# Designing a minibinder for a basic, helical protein surface

How can a small protein grip a surface rich in arginine and lysine? Opposite charges attract, but water competes for them, so a binder must balance charge pairing against the burial of nonpolar surface. The target here is an Exportin-1/Importin-beta-like domain-containing protein from Mesangiospermae, and the binder is a helical protein of 83 residues.

Target sequence: MLIKHFAGQHFQILLPKILECLSMNFLLYQRHDCFLRTAANMIEEFGHKEEYSVVCVRTIETFSSAASLSNLNSSYTCDQEPDLIEAYANFTSAFIRCCPKEAIVASRSLLELSFQKAAICSTAMHQGAALVAISYMSCFFDASLTDVLESPECPSDESRGAVLVQILARCGEGLMFNVFYALLGVSALSRVHKSATMLQKLAALCSLCERTMWKGILCWDSLCGWLQTTVLQDAASDYLHSRTGDNCRNHPGYMQGKGGRTLKRVIRDFAESHRNVPTPYIDSRWSCRQQLS

Starting binder: GKKEEEADRLLDEIEELIDEIIDYWEKYKYPTPAEKAKLDELVARAIRLIEKAFDEYPKQLDAEDKKELREIVPEAEYLAATR

Structure prediction before any mutation:
Amino acid sequence: MLIKHFAGQHFQILLPKILECLSMNFLLYQRHDCFLRTAANMIEEFGHKEEYSVVCVRTIETFSSAASLSNLNSSYTCDQEPDLIEAYANFTSAFIRCCPKEAIVASRSLLELSFQKAAICSTAMHQGAALVAISYMSCFFDASLTDVLESPECPSDESRGAVLVQILARCGEGLMFNVFYALLGVSALSRVHKSATMLQKLAALCSLCERTMWKGILCWDSLCGWLQTTVLQDAASDYLHSRTGDNCRNHPGYMQGKGGRTLKRVIRDFAESHRNVPTPYIDSRWSCRQQLS
Amino acid sequence: GKKEEEADRLLDEIEELIDEIIDYWEKYKYPTPAEKAKLDELVARAIRLIEKAFDEYPKQLDAEDKKELREIVPEAEYLAATR
């Protein structure tokens, strides 16, 4: 107890040095995942102050460079280092939730790249890597929902919400493609659940943005367009034209309840009904699109 | 009615708890004994809420609700066992 109290006061003073040490040792000692997980814990406890913005940016840049994110171009490459992907996604989720907005704004290009790569990693065979990739993308939706609710009239380029919502607007088609590709494969129930929950959050965000000044960046028609380019398009069209779909479009809160559960059921039924589709036919089409990144 | 609304809220609560379990499982790959105990408590609570749903709202749960709730229990237990 005394150690935690004493360490808490001193960690706020020493946080930049601790983060620099962790990121440097990550580079020097075979990119062990413990450095990322420790850095995530430090940021969650102490990373919120504006004075830490510069070191937080340096830290995510170092971890991202050393993790070689650019190499994550397929489910196969994601499966080569699953512990690293898990730890990196855990760290970058903490970064989004906890770091100052200046750090997030400064890291926008890196966050966009990591989002694109997380969508690909959601197709990994490794359960932990796939789940954490889905959770990382969900972190974007949660943070965006929070920020749009707090500032519905101010989609400024220099806010966390603006960075994240703009990334989602640019990356939504890639997200849908990879998530539905993963759902067509053999997936554990937890993975189907997490994917459906993530899509529910995205739909809620699109519905909310529709009612605010954020509509110019992300709107309900964005969601409709992405769903129309997937193998889910028939079921999605039926859902979107139903009374439930209309309620979800008009009432973001409805998507968090019955509307959301209905969407999750549509997604689960789609996955179950397509398990018997000939795999070479579907895999050939989806594999080609995934490679085009 | 009122019973249907209560069942919907309970289903939403169960789904939120499953999300919390998965998120906790992901975050604490190398849990301390206290962190492991927290994960076990979250799983136990999810099972109790699922049992409550079957006991108190049997007419309000459709066949797909019941199937999904039965499938969640072994998945949650598997997640706890792998930590």

All structures and outcomes here are computed rather than measured, and real binding may differ. Each step mutates the baseline, meaning the best binder so far, and is compared with it.

## 1. L11E+D19N

In binder helix 1, Leu11 grazes target Arg261, while Asp19 hydrogen-bonds to target His193 and rests against Thr197. The pair of mutations is expected to reduce affinity and is dropped.

Glu11 forms a salt bridge with target Arg261 and Asn19 hydrogen-bonds to target Thr197, but the binder shifts and loses distant contacts, including the bridge from its Lys27 to target Glu44. That shift may outweigh the local gains, though neither mutation can be blamed alone.

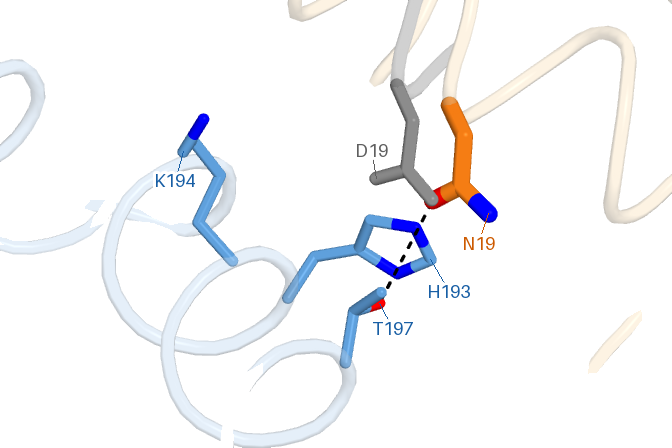
D19N beside target His193, Lys194 and Thr197, with the old side chain gray, the new one orange and target residues blue. These views use one predicted model apiece and draw its polar contacts as dashes; the description keeps to bonds found in a majority of the models.

## 2. K67R+E71W

On binder helix 3, Lys67 pairs with target Glu272, and Glu71 scarcely reaches target Leu189. The variant is predicted to bind more weakly, so the baseline stands.

Arg67 keeps the salt bridge, and Trp71 lies against target Leu189, Val192 and Arg268. Binder helix 1 gains some contacts and loses others. Accommodating the large indole may disturb the overall fit, but the contacts give no clear explanation.

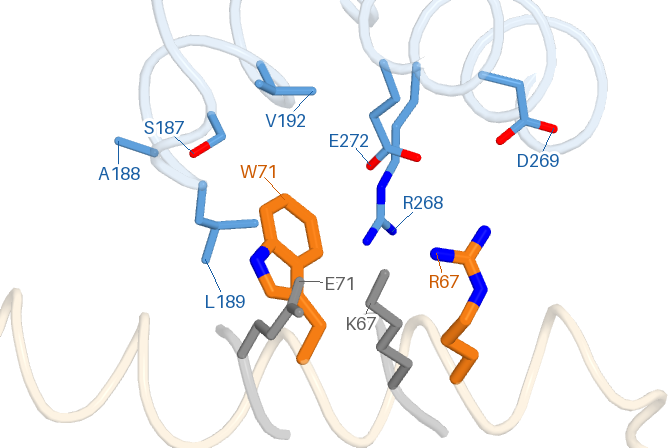
K67R+E71W with target Leu189, Val192, Arg268 and Glu272.

## 3. D23P

Asp23, in binder helix 1, forms a salt bridge with target Lys194. Proline here is predicted to be severely damaging and is not kept.

No reliable bound arrangement emerges. Proline lacks the backbone amide hydrogen that a helix needs, so it probably distorts a segment carrying much of the interface.

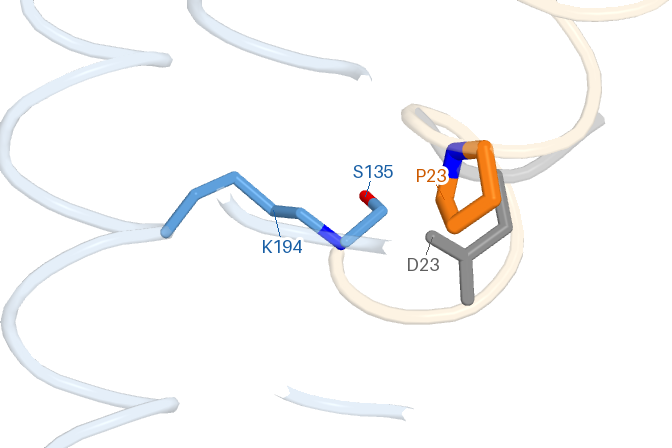
D23P laid onto the baseline pose, near target Ser135 and Lys194.

## 4. D23I

The same binder aspartate, the partner of target Lys194, becomes isoleucine. The modelled interface deteriorates, and Asp23 stays.

Ile23 makes no consistent contact with the target. Losing the charge pair with nothing local in return may contribute, as may the awkward fit of a β-branched side chain in this helix.

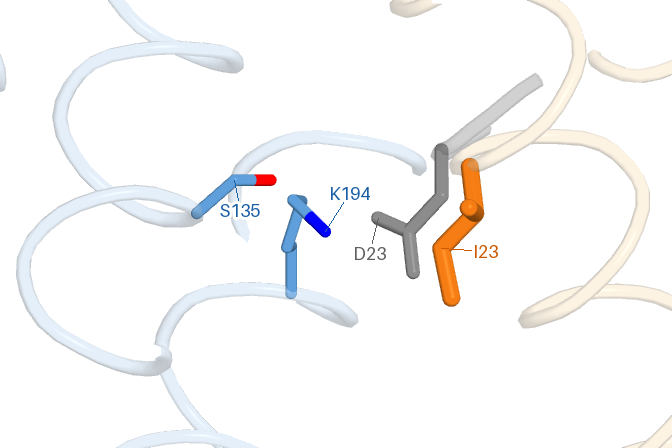
D23I near target Ser135 and Lys194.

## 5. E71A

Glu71 of binder helix 3 only brushes target Leu189. Alanine is predicted to be tolerated, with no gain to displace the baseline.

Ala71 is just as marginal a contact, suggesting that the glutamate contributes little to the interface.

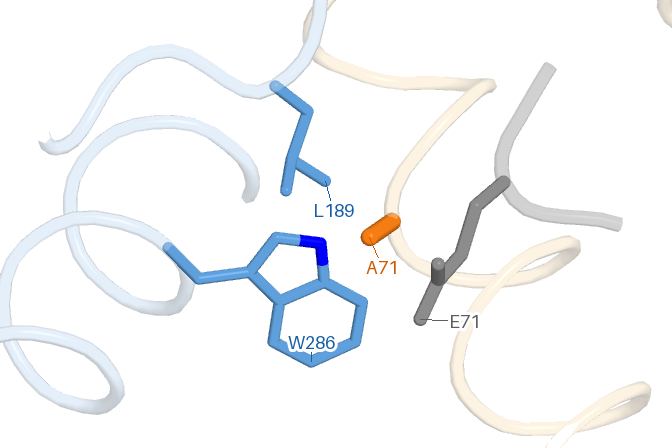
E71A with target Leu189 and Trp286.

## 6. E68F

Glu68, on binder helix 3, lies against target Arg268 and forms a salt bridge with it. Phenylalanine is expected to enhance affinity greatly, and this variant becomes the baseline.

Phe68 gives up the bridge but still touches target Arg268, and now reaches Leu189 and His193 too. Binder Glu75 also gains a hydrogen bond to target Gln127. A leucine, a histidine ring and an arginine stem can all shelter an aromatic ring, and this burial probably repays the lost charge pair.

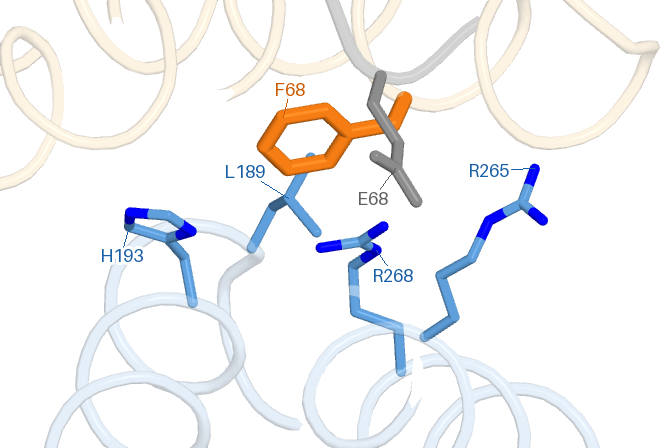
E68F among target Leu189, His193, Arg265 and Arg268.

## 7. D23L+D62E

Binder Asp23 pairs with target Lys194, and Asp62, in the loop before helix 3, with target Arg265. Predicted affinity is essentially unchanged, and neither mutation is adopted.

Glu62 preserves its bridge, Leu23 only skims target Ser135 and Lys194, and binder helix 1 loses contacts with target His193. The bridge at position 23 thus seems dispensable in this setting. Leucine may suit the helix better than isoleucine, although the second mutation and the newer baseline cloud the comparison.

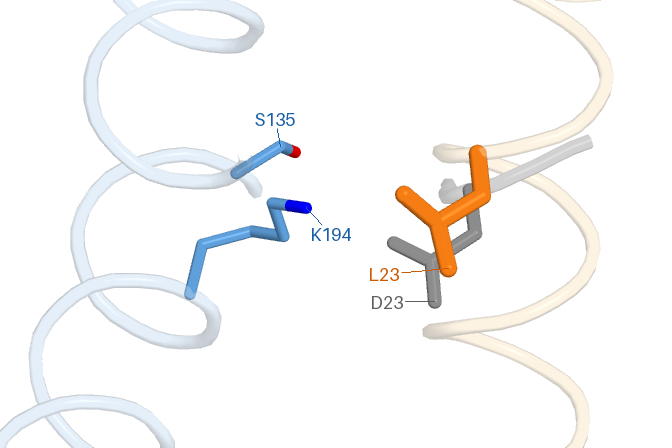
D23L beside target Ser135 and Lys194.

## 8. D19I+E26K

In binder helix 1, Asp19 hydrogen-bonds to target His193 and Thr197. Binder Glu26 touches target Leu131 and Val132, hydrogen-bonds to Ser135 and pairs with Lys194. The double mutant is predicted to bind far more weakly and is set aside.

It cannot be placed on the target with any certainty. Lys26 plausibly repels target Lys194 while Ile19 removes polar anchoring, but their effects cannot be separated.

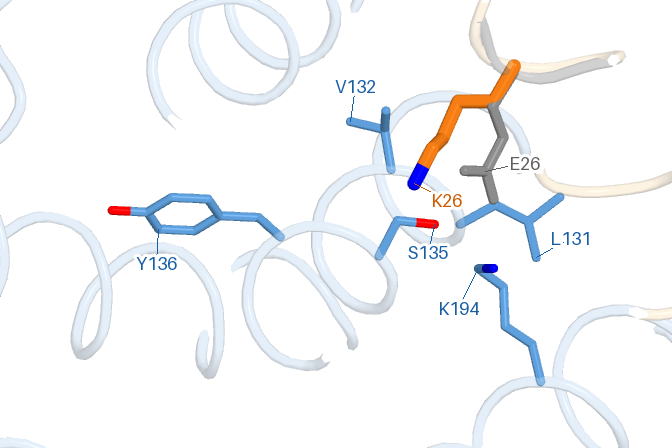
E26K laid onto the baseline pose, near target Leu131, Val132, Ser135 and Lys194.

## 9. D12L

Asp12 of binder helix 1 rests on target Arg261 in a salt bridge. With leucine, the modelled interface is about as good as before, so the baseline holds.

Leu12 still leans on that arginine, and nonpolar contact may offset the missing attraction.

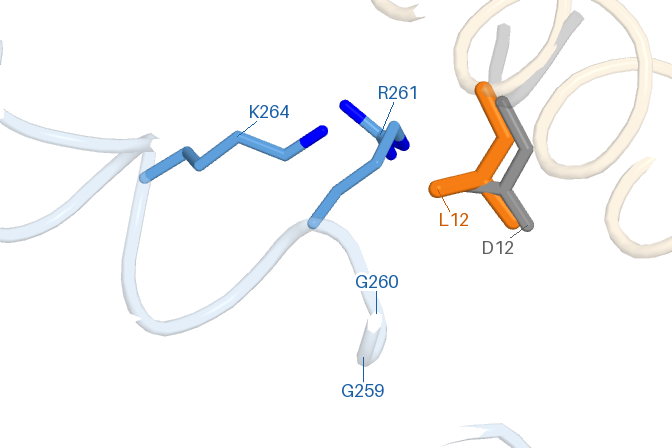
D12L near target Gly259, Gly260, Arg261 and Lys264.

## 10. D65W

Early in binder helix 3, Asp65 forms a salt bridge with target Arg265. Tryptophan is expected to reduce affinity sharply and is not carried forward.

Trp65 makes only glancing contact with target Arg265 and Arg268, and binder Asp19, Lys27 and Lys29 lose contacts as well. The ring apparently sacrifices a charge pair without finding a surface to cover.

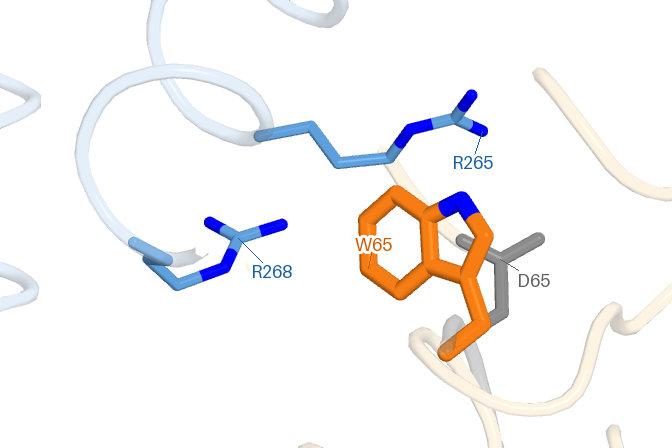
D65W beside target Arg265 and Arg268.

## 11. E15F

Glu15, in binder helix 1, bridges to target Lys264 and Arg268, and meets His193 through packing and a backbone hydrogen bond. The mutation is predicted to be neutral, leaving the baseline in place.

Phe15 lies against target His193, Arg261 and Lys264. This packing seems roughly to balance the polar contacts lost.

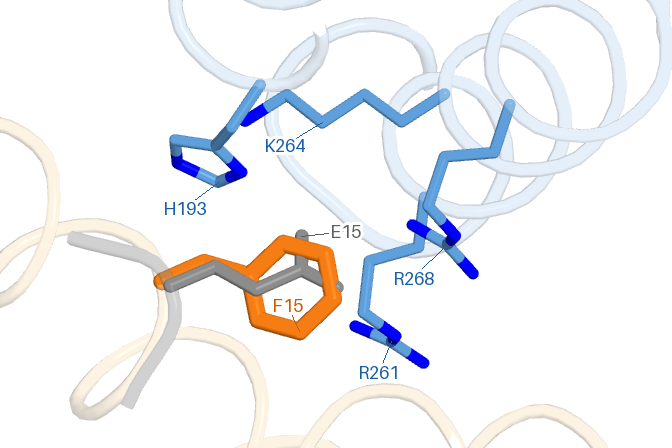
E15F among target His193, Arg261, Lys264 and Arg268.

## 12. E15D

Binder Glu15, which contacts target His193, Lys264 and Arg268, is shortened by one carbon. Little change in affinity is expected, and glutamate stays.

Asp15 still touches target His193 and pairs with Lys264, but loses the Arg268 bridge and the backbone hydrogen bond. Together with E15F, this suggests a permissive position.

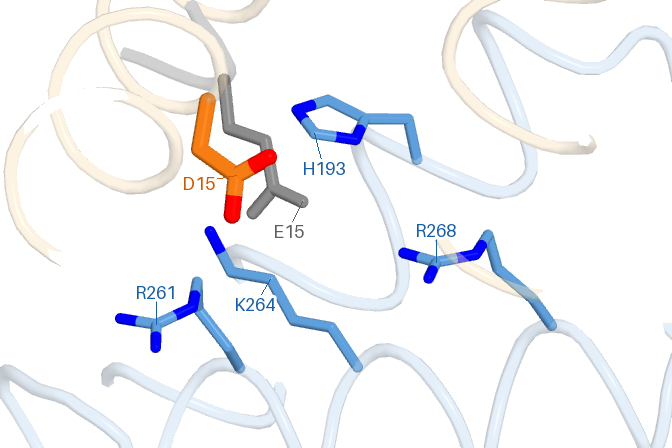
D15 in the E15D variant, with target His193, Arg261, Lys264 and Arg268.

## 13. I18V+D19I

In binder helix 1, Ile18 touches target His193, and Asp19 hydrogen-bonds to target His193 and Thr197. The combination is predicted to be damaging and is discarded.

Val18 retains its contact, while Ile19 sits against target His193, Lys194 and Thr197 without hydrogen bonds. Covering polar groups without offering them partners is a likely cost, though the smaller valine may also matter.

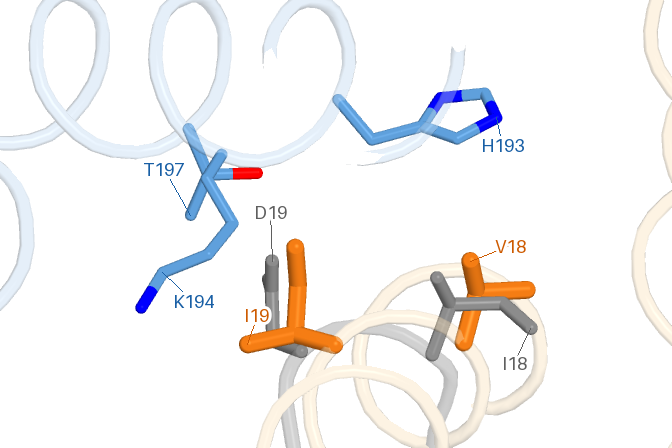
I18V+D19I beside target His193, Lys194 and Thr197.

## 14. I18F+E26A

Binder Ile18 rests on target His193. Two turns along helix 1, Glu26 contacts target Leu131, Val132, Ser135 and Lys194. The variant is predicted to bind more tightly and becomes the baseline.

Phe18 spans target Leu189, Ser190 and His193, while Ala26 touches only target Val132. Binder Asp19 moves from target His193 to Lys194, and binder Asp12 gains contacts with target Gln256 and the Gly257 backbone. Broader aromatic packing beside binder Phe68 is a plausible cause, but neither mutation is tested alone.

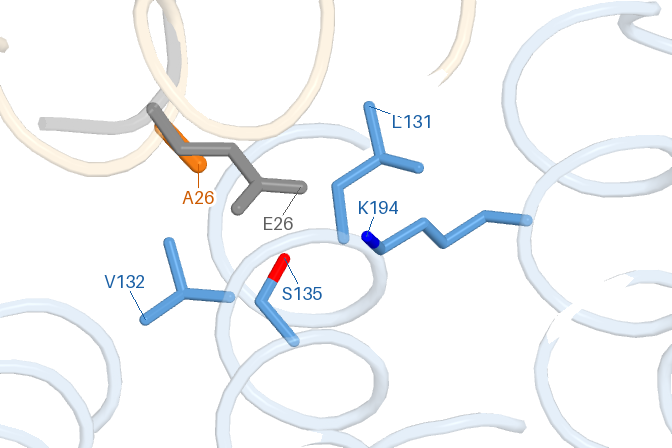
E26A near target Leu131, Val132, Ser135 and Lys194.

## The resulting design

The best design carries I18F+E26A+E68F. It has a confidently modelled interface and is predicted to bind far more tightly than the start.

Final binder: GKKEEEADRLLDEIEELFDEIIDYWAKYKYPTPAEKAKLDELVARAIRLIEKAFDEYPKQLDAEDKKFLREIVPEAEYLAATR

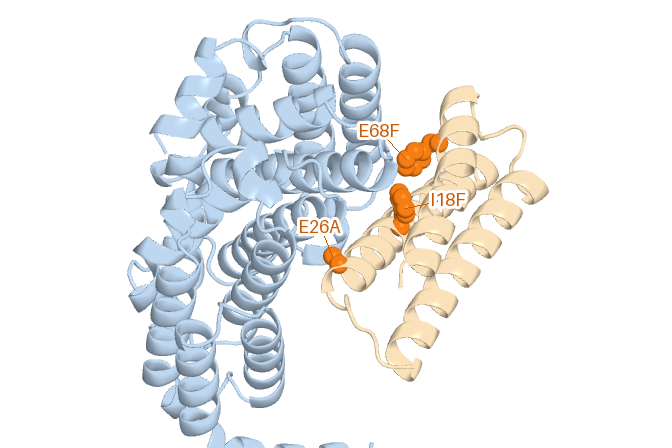
The final complex, with the target pale blue, the binder pale orange and the side chains of I18F+E26A+E68F as orange spheres.

## What this target wants from a binder

The predictions favor aromatic packing around target Leu189 and His193, bordered by acidic residues. Phenylalanine at binder position 68 has the clearest support, and another at 18 is favored in combination with alanine at 26. Binder Ile22 and Trp25, never varied, extend the nonpolar contact to target Leu131.

Around this core, the predictions favor keeping binder Asp65 opposite target Arg265 and, less certainly, Asp19 and Asp23 near target Lys194. Binder positions 12 and 15 accept either the acidic or the nonpolar side chains tried, and alanine suffices at 71.

The main things to avoid are proline or isoleucine at binder position 23 and tryptophan at 65. Paired mutations also argue tentatively against lysine at 26, isoleucine at 19 and tryptophan at 71. Trading a salt bridge for a ring appears to pay only where the target offers that ring a well-matched surface.